Target, an HTH LytTR-type domain-containing protein from Paenibacillus: MALLSVTKDVGGKSGITNIEIGDILMLSYSKSIDRVLVHTAETIYYTIGTLTFWNEVLNNSGHNFSLVDRSNSLNLDKVVILDPTFKVAYFESNITPKSKRCIIAGYRFNEVKKSLNLINPGISIQEGY

Starting binder, a nanobody (VHH): QVQLVESGGGSVQAGGSLRLSCAASGNTDGLAIMGWFRQGPGKEREGVASIFTDDGGAYYTDSVKGRFTISQDNAKNTIYLQMNSLKPEDTAMYFCAGKFSTSHRGYLGRGGLYWGRGTQVTVSS

Residues are numbered sequentially along each chain, without an antibody numbering scheme. The site is built mostly from target loops, with some strand and helix. Target Phe86 lies among binder Ile33, Phe37, Ser50 and Lys99. The binder's CDR2 loop covers target Val88, Pro97, Arg101 and Ile103, while CDR3 reaches target Ile95 and Thr96 and the terminal Tyr129.

All structures and outcomes here are computed rather than measured, and reflect how a structure prediction model rates each variant's interface. Each trial is compared with the reference, the best design up to that point.

## Trial 1: Position 54

The CDR2 swap p.Asp54Phe ranks better than the starting design and becomes the reference. The aspartate lies against target Pro97 and forms a salt bridge with target Arg101. Phenylalanine gives up that bridge but covers both Pro97 and Lys98, suggesting that a ring suits the proline and the lysine's hydrocarbon stem. Elsewhere, binder Asp62 gains a salt bridge to target Arg70, although binder Lys65 also approaches that like charge, and binder Ser101 slips off target Thr96.

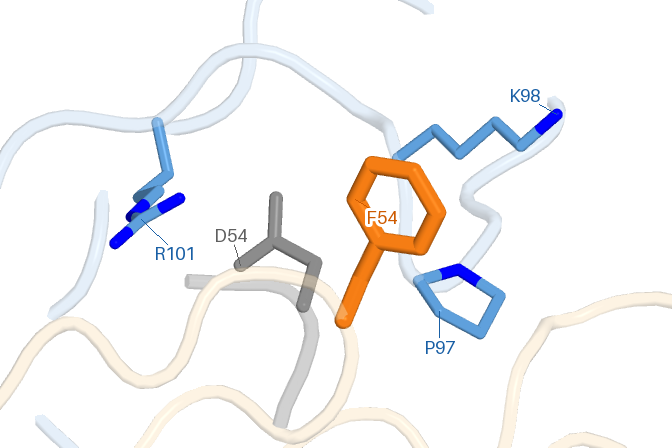
The swap p.Asp54Phe beside target Pro97, Lys98 and Arg101, with the old side chain gray, the new one orange and target residues blue. These views use one predicted model apiece and draw its polar contacts as dashes; some don't hold up in repeat predictions, and the text doesn't count them.

## Trial 2: Position 59

With p.Tyr59Trp in CDR2, the design scores below the reference. Either ring rests on target Ile103, so the larger one finds no new partner, and binder Asp62 and Lys65 move away from target Arg70. The extra bulk may shift this edge of the interface.

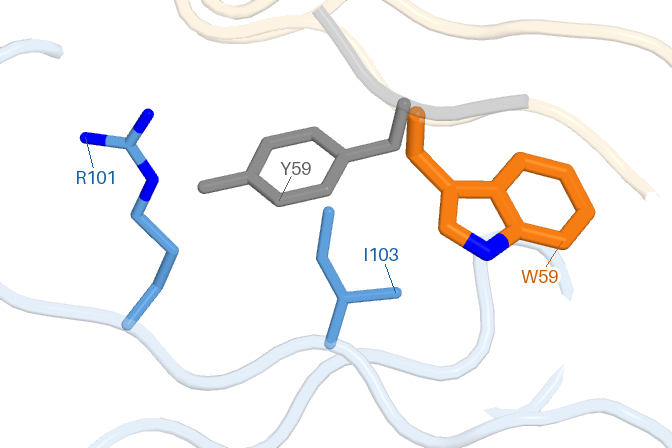
The swap p.Tyr59Trp with target Arg101 and Ile103.

## Trial 3: Position 102

In CDR3, p.Thr102Val ranks about level with the reference and is not kept. Threonine touches target Ile95 and makes a main-chain hydrogen bond with it. The similarly shaped valine loses the bond but contacts both Asn94 and Ile95. Binder Ser101 returns to target Thr96 while the contacts with target Arg70 lapse, so gains and losses may cancel.

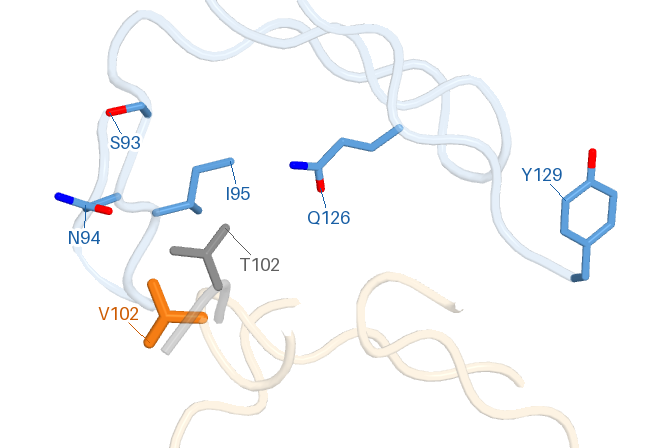
The swap p.Thr102Val near target Ser93, Asn94 and Ile95.

## Trial 4: Positions 50, 52 and 100

Together, p.Ser50Arg, p.Phe52Tyr and p.Phe100Tyr rank far worse, and the model cannot place the binder reliably. In the reference, binder Ser50 touches target Phe86, binder Phe52 covers target Val88, Arg101 and Ile103, and binder Phe100 has no consistent partner. A long, charged arginine could crowd Phe86, but the swaps cannot be judged separately.

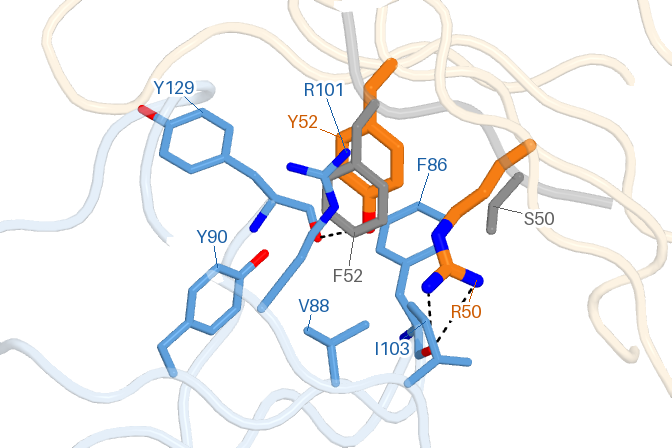
The swaps p.Phe52Tyr and p.Ser50Arg among target Phe86, Val88, Arg101 and Ile103.

## Trial 5: Positions 31, 57 and 59

The combination of p.Leu31Asn, p.Gly57Arg and p.Tyr59Phe scores far below the reference, leaving the binding geometry uncertain. Beforehand, binder Leu31 grazes target Pro97, binder Gly57 grazes target Arg101, and binder Tyr59 rests on target Ile103. Repulsion between the new arginine and Arg101 is one possible cause, which this trial does not isolate.

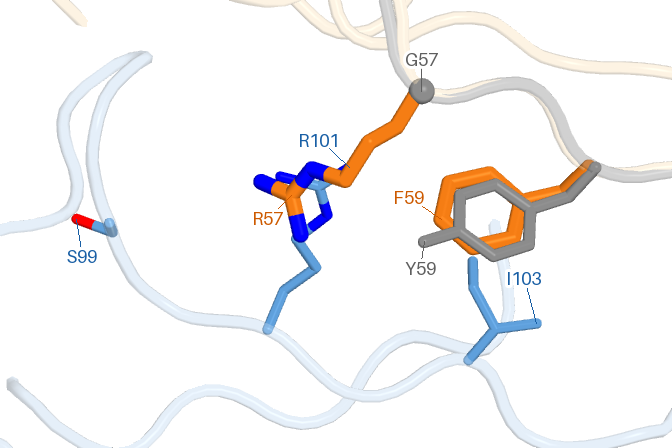
The swaps p.Tyr59Phe and p.Gly57Arg, laid onto the earlier design's pose, near target Arg101 and Ile103.

## Trial 6: Position 54

The swap p.Phe54Gln is computed to be strongly unfavorable. The ring over target Pro97 and Lys98 is gone, and no dependable arrangement of the complex emerges. Glutamine offers neither a broad nonpolar face nor the original aspartate's charge, so it may support neither way of holding this loop.

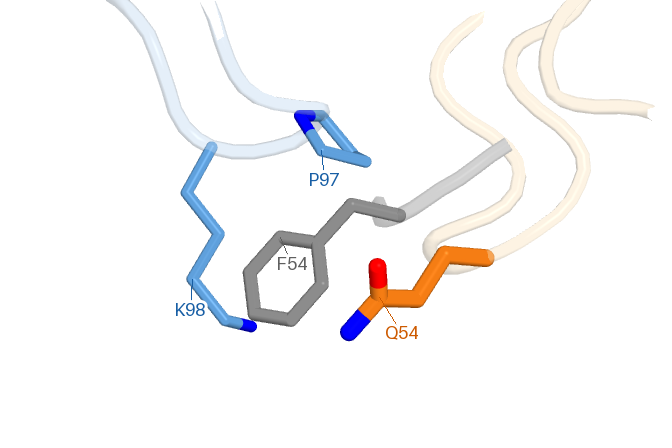
The swap p.Phe54Gln with target Pro97 and Lys98.

## Trial 7: Position 99

In CDR3, p.Lys99Arg scores above the reference and is carried forward. In the reference, lysine forms a salt bridge with target Asp83, touches Phe86 and hydrogen-bonds to the backbone of Gln126. Arginine keeps the bridge and the Phe86 contact, lies against Gln126 and bonds to the backbone of Glu127 instead. Its broad guanidinium group probably spans Asp83 and the target's tail more comfortably.

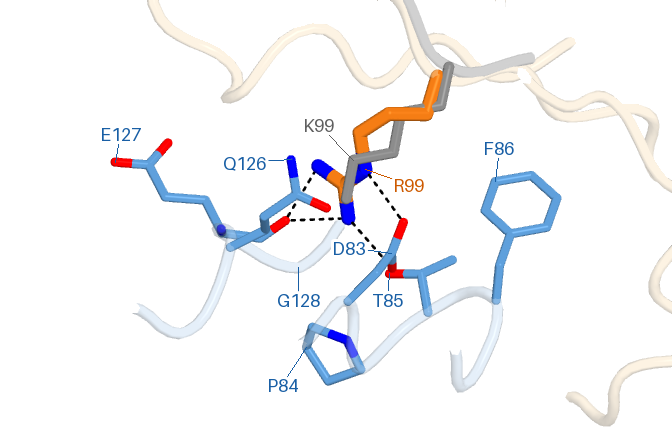
The swap p.Lys99Arg among target Asp83, Phe86, Gln126 and Glu127.

## Trial 8: Position 99

The design with p.Arg99Ala ranks far worse. Alanine still touches target Phe86 but cannot reach Asp83, Gln126 or Glu127. Binder Thr102 also loses a hydrogen bond to target Asn94, and binder Leu113 leaves target Gly128. The long, positive side chain appears to steady more of CDR3 than its own position.

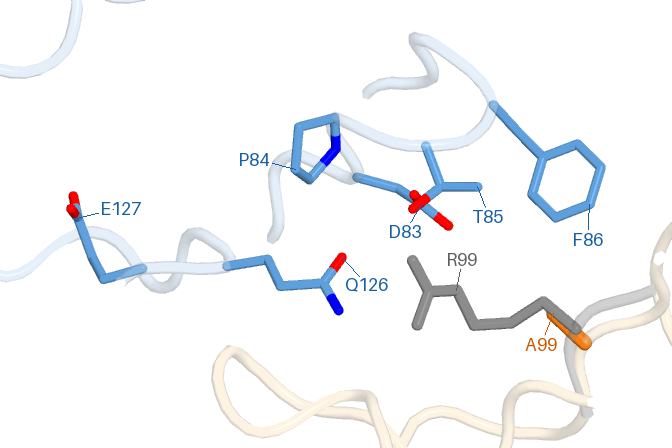
The swap p.Arg99Ala with target Asp83, Phe86, Gln126 and Glu127.

## Trial 9: Position 54

The swap p.Phe54Trp is computed to be roughly neutral, so phenylalanine stays. Both rings cover target Pro97 and Lys98. Set beside the aspartate and glutamine results, this suggests that an aromatic face matters here and that extra ring area adds little.

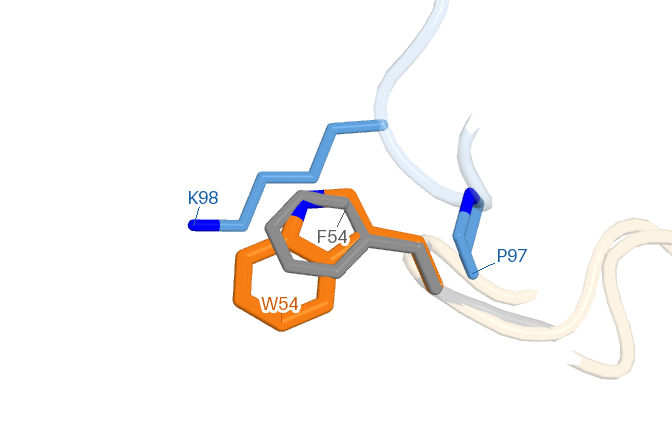
The swap p.Phe54Trp against target Pro97 and Lys98.

## Trial 10: Position 111

With p.Gly111Asn in CDR3, the design scores about the same, and the reference stands. Glycine only brushes target Gln126 and Glu127, whereas asparagine lies against Glu127 and hydrogen-bonds to its backbone. Such a bond may merely replace one with water, which would leave little net gain.

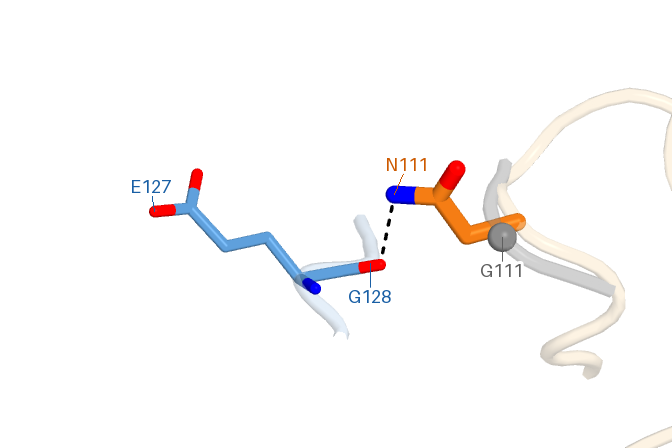
The swap p.Gly111Asn near target Glu127 and Gly128.

## Trial 11: Position 98

The CDR3 swap p.Gly98Ser leaves the ranking essentially unchanged and is set aside. Both residues make only glancing contact with target Phe86. Binder Ala97 now meets Phe86 and binder Tyr107 hydrogen-bonds to target Gln126, but these additions bring no clear benefit.

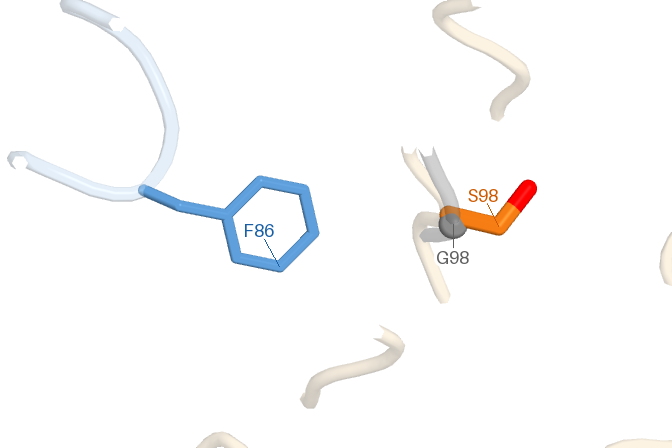
The swap p.Gly98Ser beside target Phe86.

## Trial 12: Positions 98, 99 and 109

Combined, p.Gly98Leu, p.Arg99Ser and p.Gly109Lys score far below the reference, with no trustworthy placement of the binder. The two glycines originally skim target Phe86 and Glu127, respectively. Serine lacks the charge and reach that arginine uses at target Asp83, which fits the alanine result, though replacing the glycines could also strain CDR3.

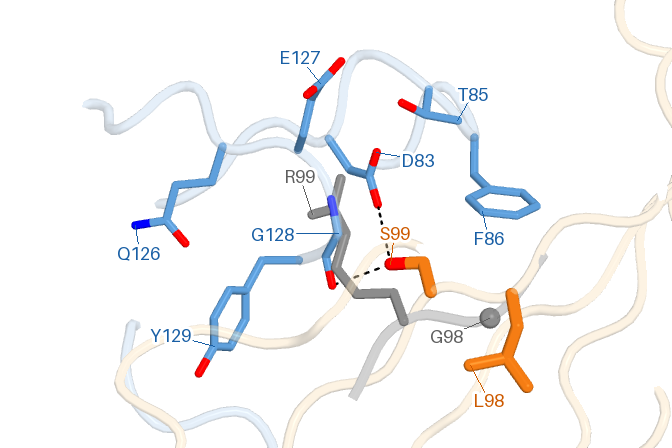
The swaps p.Arg99Ser and p.Gly98Leu near target Asp83, Phe86, Gln126 and Glu127.

## Trial 13: Position 113

Near the end of CDR3, p.Leu113Pro ranks worse. Leucine spans target Thr85, Gly128 and Tyr129, while proline reaches only Thr85. Binder Arg99 also loses its bond to the backbone of target Glu127. The short, rigid proline seems to leave the target's tail less well supported.

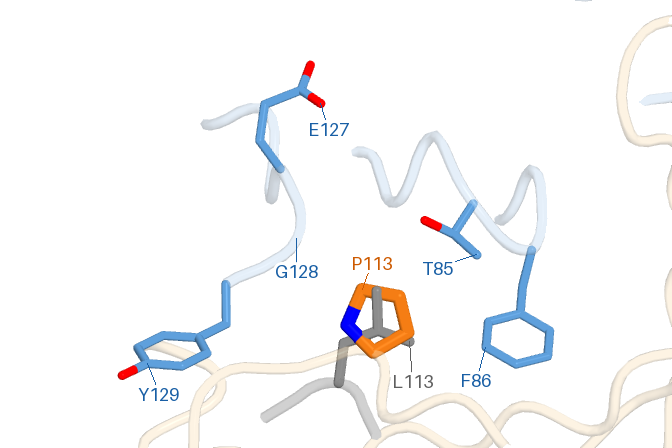
The swap p.Leu113Pro with target Thr85, Gly128 and Tyr129.

## Trial 14: Positions 34, 99 and 113

The set p.Met34Val, p.Arg99Ile and p.Leu113Lys is computed to be highly unfavorable. Binder position 34 remains at the fringe of target Phe86, and isoleucine keeps only the arginine's Phe86 contact. The new lysine takes over the salt bridge to target Asp83 and bonds to the Gln126 backbone, but gives up Gly128 and Tyr129. Binder Thr102 loses its bond to target Asn94. Supplying the charge from another position does not rescue this combination.

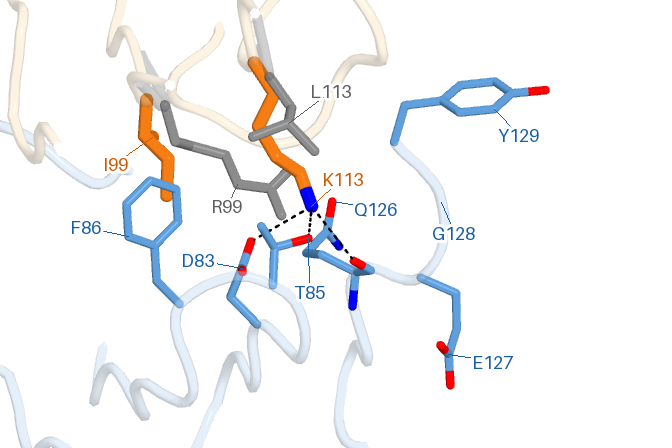
The swaps p.Leu113Lys and p.Arg99Ile among target Asp83, Thr85, Phe86 and Gln126.

## Trial 15: Position 52

In CDR2, p.Phe52Leu scores below the reference. Phenylalanine spreads across target Val88, Arg101 and Ile103, but leucine retains only Arg101. Binder Asp55 loses its salt bridge to that arginine, and binder Thr102 its bond to target Asn94. Being hydrophobic is apparently not enough, and the ring's width may also help position Arg101.

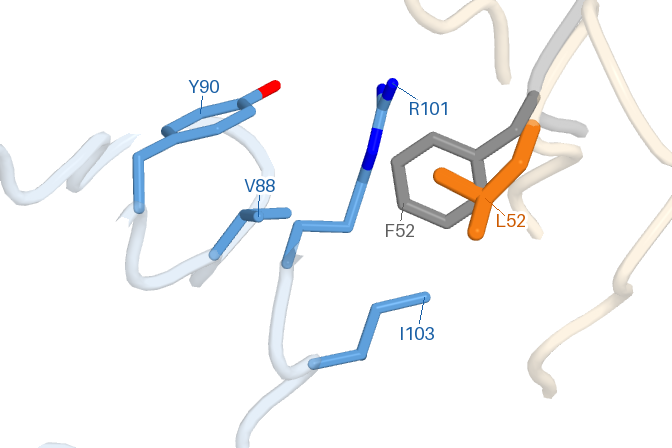
The swap p.Phe52Leu against target Val88, Arg101 and Ile103.

## Trial 16: Positions 32, 101 and 110

Jointly, p.Ala32Val, p.Ser101Asp and p.Arg110Lys rank better, and all are carried forward. In CDR1, valine keeps alanine's contact with target Pro97 and adds Ile95. The aspartate settles against target Thr96, which serine only brushes, while the lysine remains peripheral, near target Glu127 and Gly128. A snugger fit to the Ile95–Pro97 loop is plausible, but no single swap can take the credit.

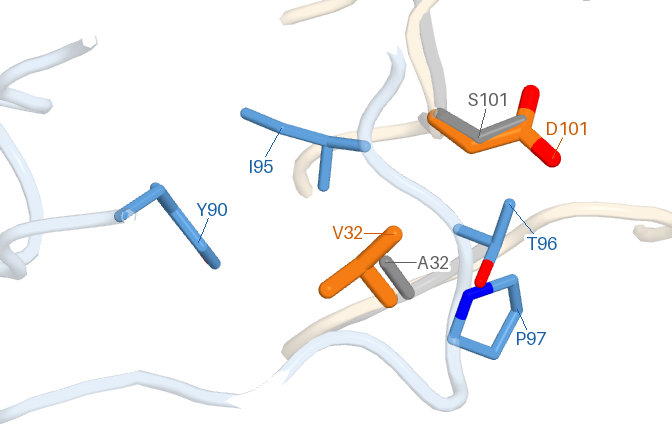
The swaps p.Ala32Val and p.Ser101Asp along target Ile95, Thr96 and Pro97.

## Trial 17: Positions 31, 98 and 113

A variant carrying p.Leu31Tyr, p.Gly98Ala and p.Leu113Tyr ranks worse. Binder positions 31 and 98 still only graze target Pro97 and Phe86. Binder Tyr113 hydrogen-bonds to target Asp83 and adds contact with Phe86 and Glu127, but leaves Tyr129. Binder Arg99 trades its bond to the target's Glu127 backbone for one to Gln126, and binder Thr102 shifts from target Ile95 toward Ser93. The new contacts may displace better ones, though the cause is not isolated.

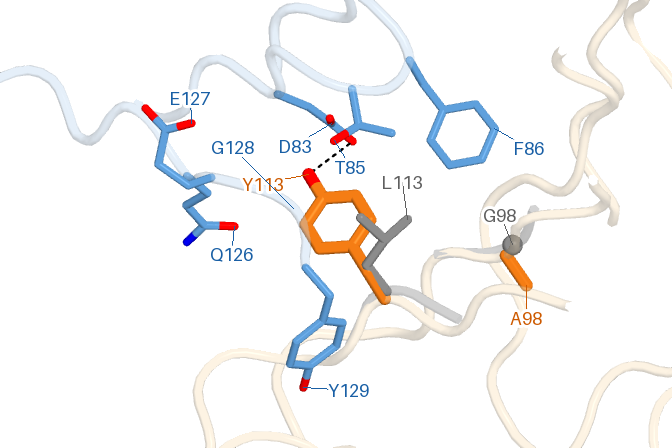
The swaps p.Leu113Tyr and p.Gly98Ala near target Asp83, Phe86, Glu127 and Tyr129.

## Trial 18: Position 57

The CDR2 swap p.Gly57Trp scores on a par with the reference and is not adopted. Glycine skims target Arg101, whereas tryptophan rests on Ile103, and binder Tyr59 gains a hydrogen bond to the backbone of target Phe86. There is evidently room for bulk, but the contacts do not explain why it brings no gain.

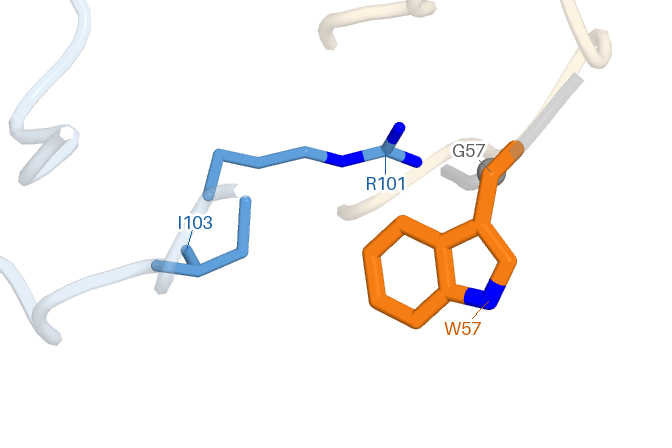
The swap p.Gly57Trp with target Arg101 and Ile103.

## The resulting design

The best design overall comes from trial 16 and carries p.Ala32Val, p.Asp54Phe, p.Lys99Arg, p.Ser101Asp and p.Arg110Lys. It ranks far better than the start, and its interface is predicted with confidence.

Final sequence: QVQLVESGGGSVQAGGSLRLSCAASGNTDGLVIMGWFRQGPGKEREGVASIFTFDGGAYYTDSVKGRFTISQDNAKNTIYLQMNSLKPEDTAMYFCAGRFDTSHRGYLGKGGLYWGRGTQVTVSS

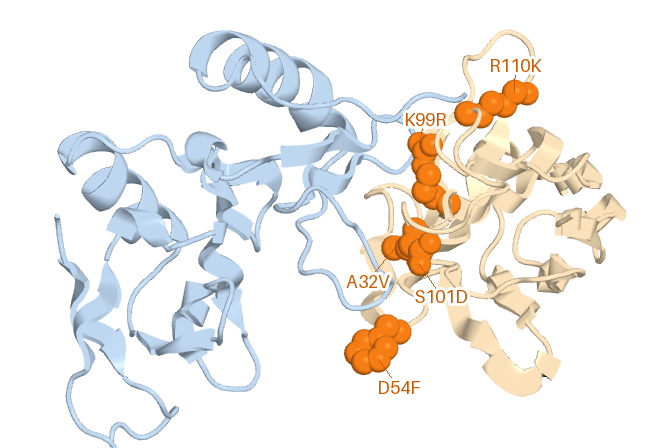
The whole final complex, with the target pale blue, the binder pale orange and side chains that differ from the start as orange spheres.

The predictions favor an aromatic ring at binder position 54, over target Pro97 and Lys98, and phenylalanine at 52, across target Val88, Arg101 and Ile103. They favor a long positive side chain at 99, preferably arginine, linking target Asp83 to the tail, and leucine at 113, against target Thr85, Gly128 and Tyr129. Binder Val32, Asp101 and Lys110 are supported only as a group.

Around these positions, the modelled interface holds target Phe86 with binder Ile33, Phe37 and Ser50, and target Thr85 and Tyr129 with binder Trp115. Binder Asp55 and Asp62 pair with target Arg101 and Arg70, though none of these residues is tested alone.

The predictions argue against glutamine at binder position 54, leucine at 52, a short uncharged residue at 99, proline at 113 and tryptophan at 59. Added contacts at 57 or 111 bring no computed advantage, so the model favors preserving the aromatic packing and the Arg99 network over simply touching more of the target.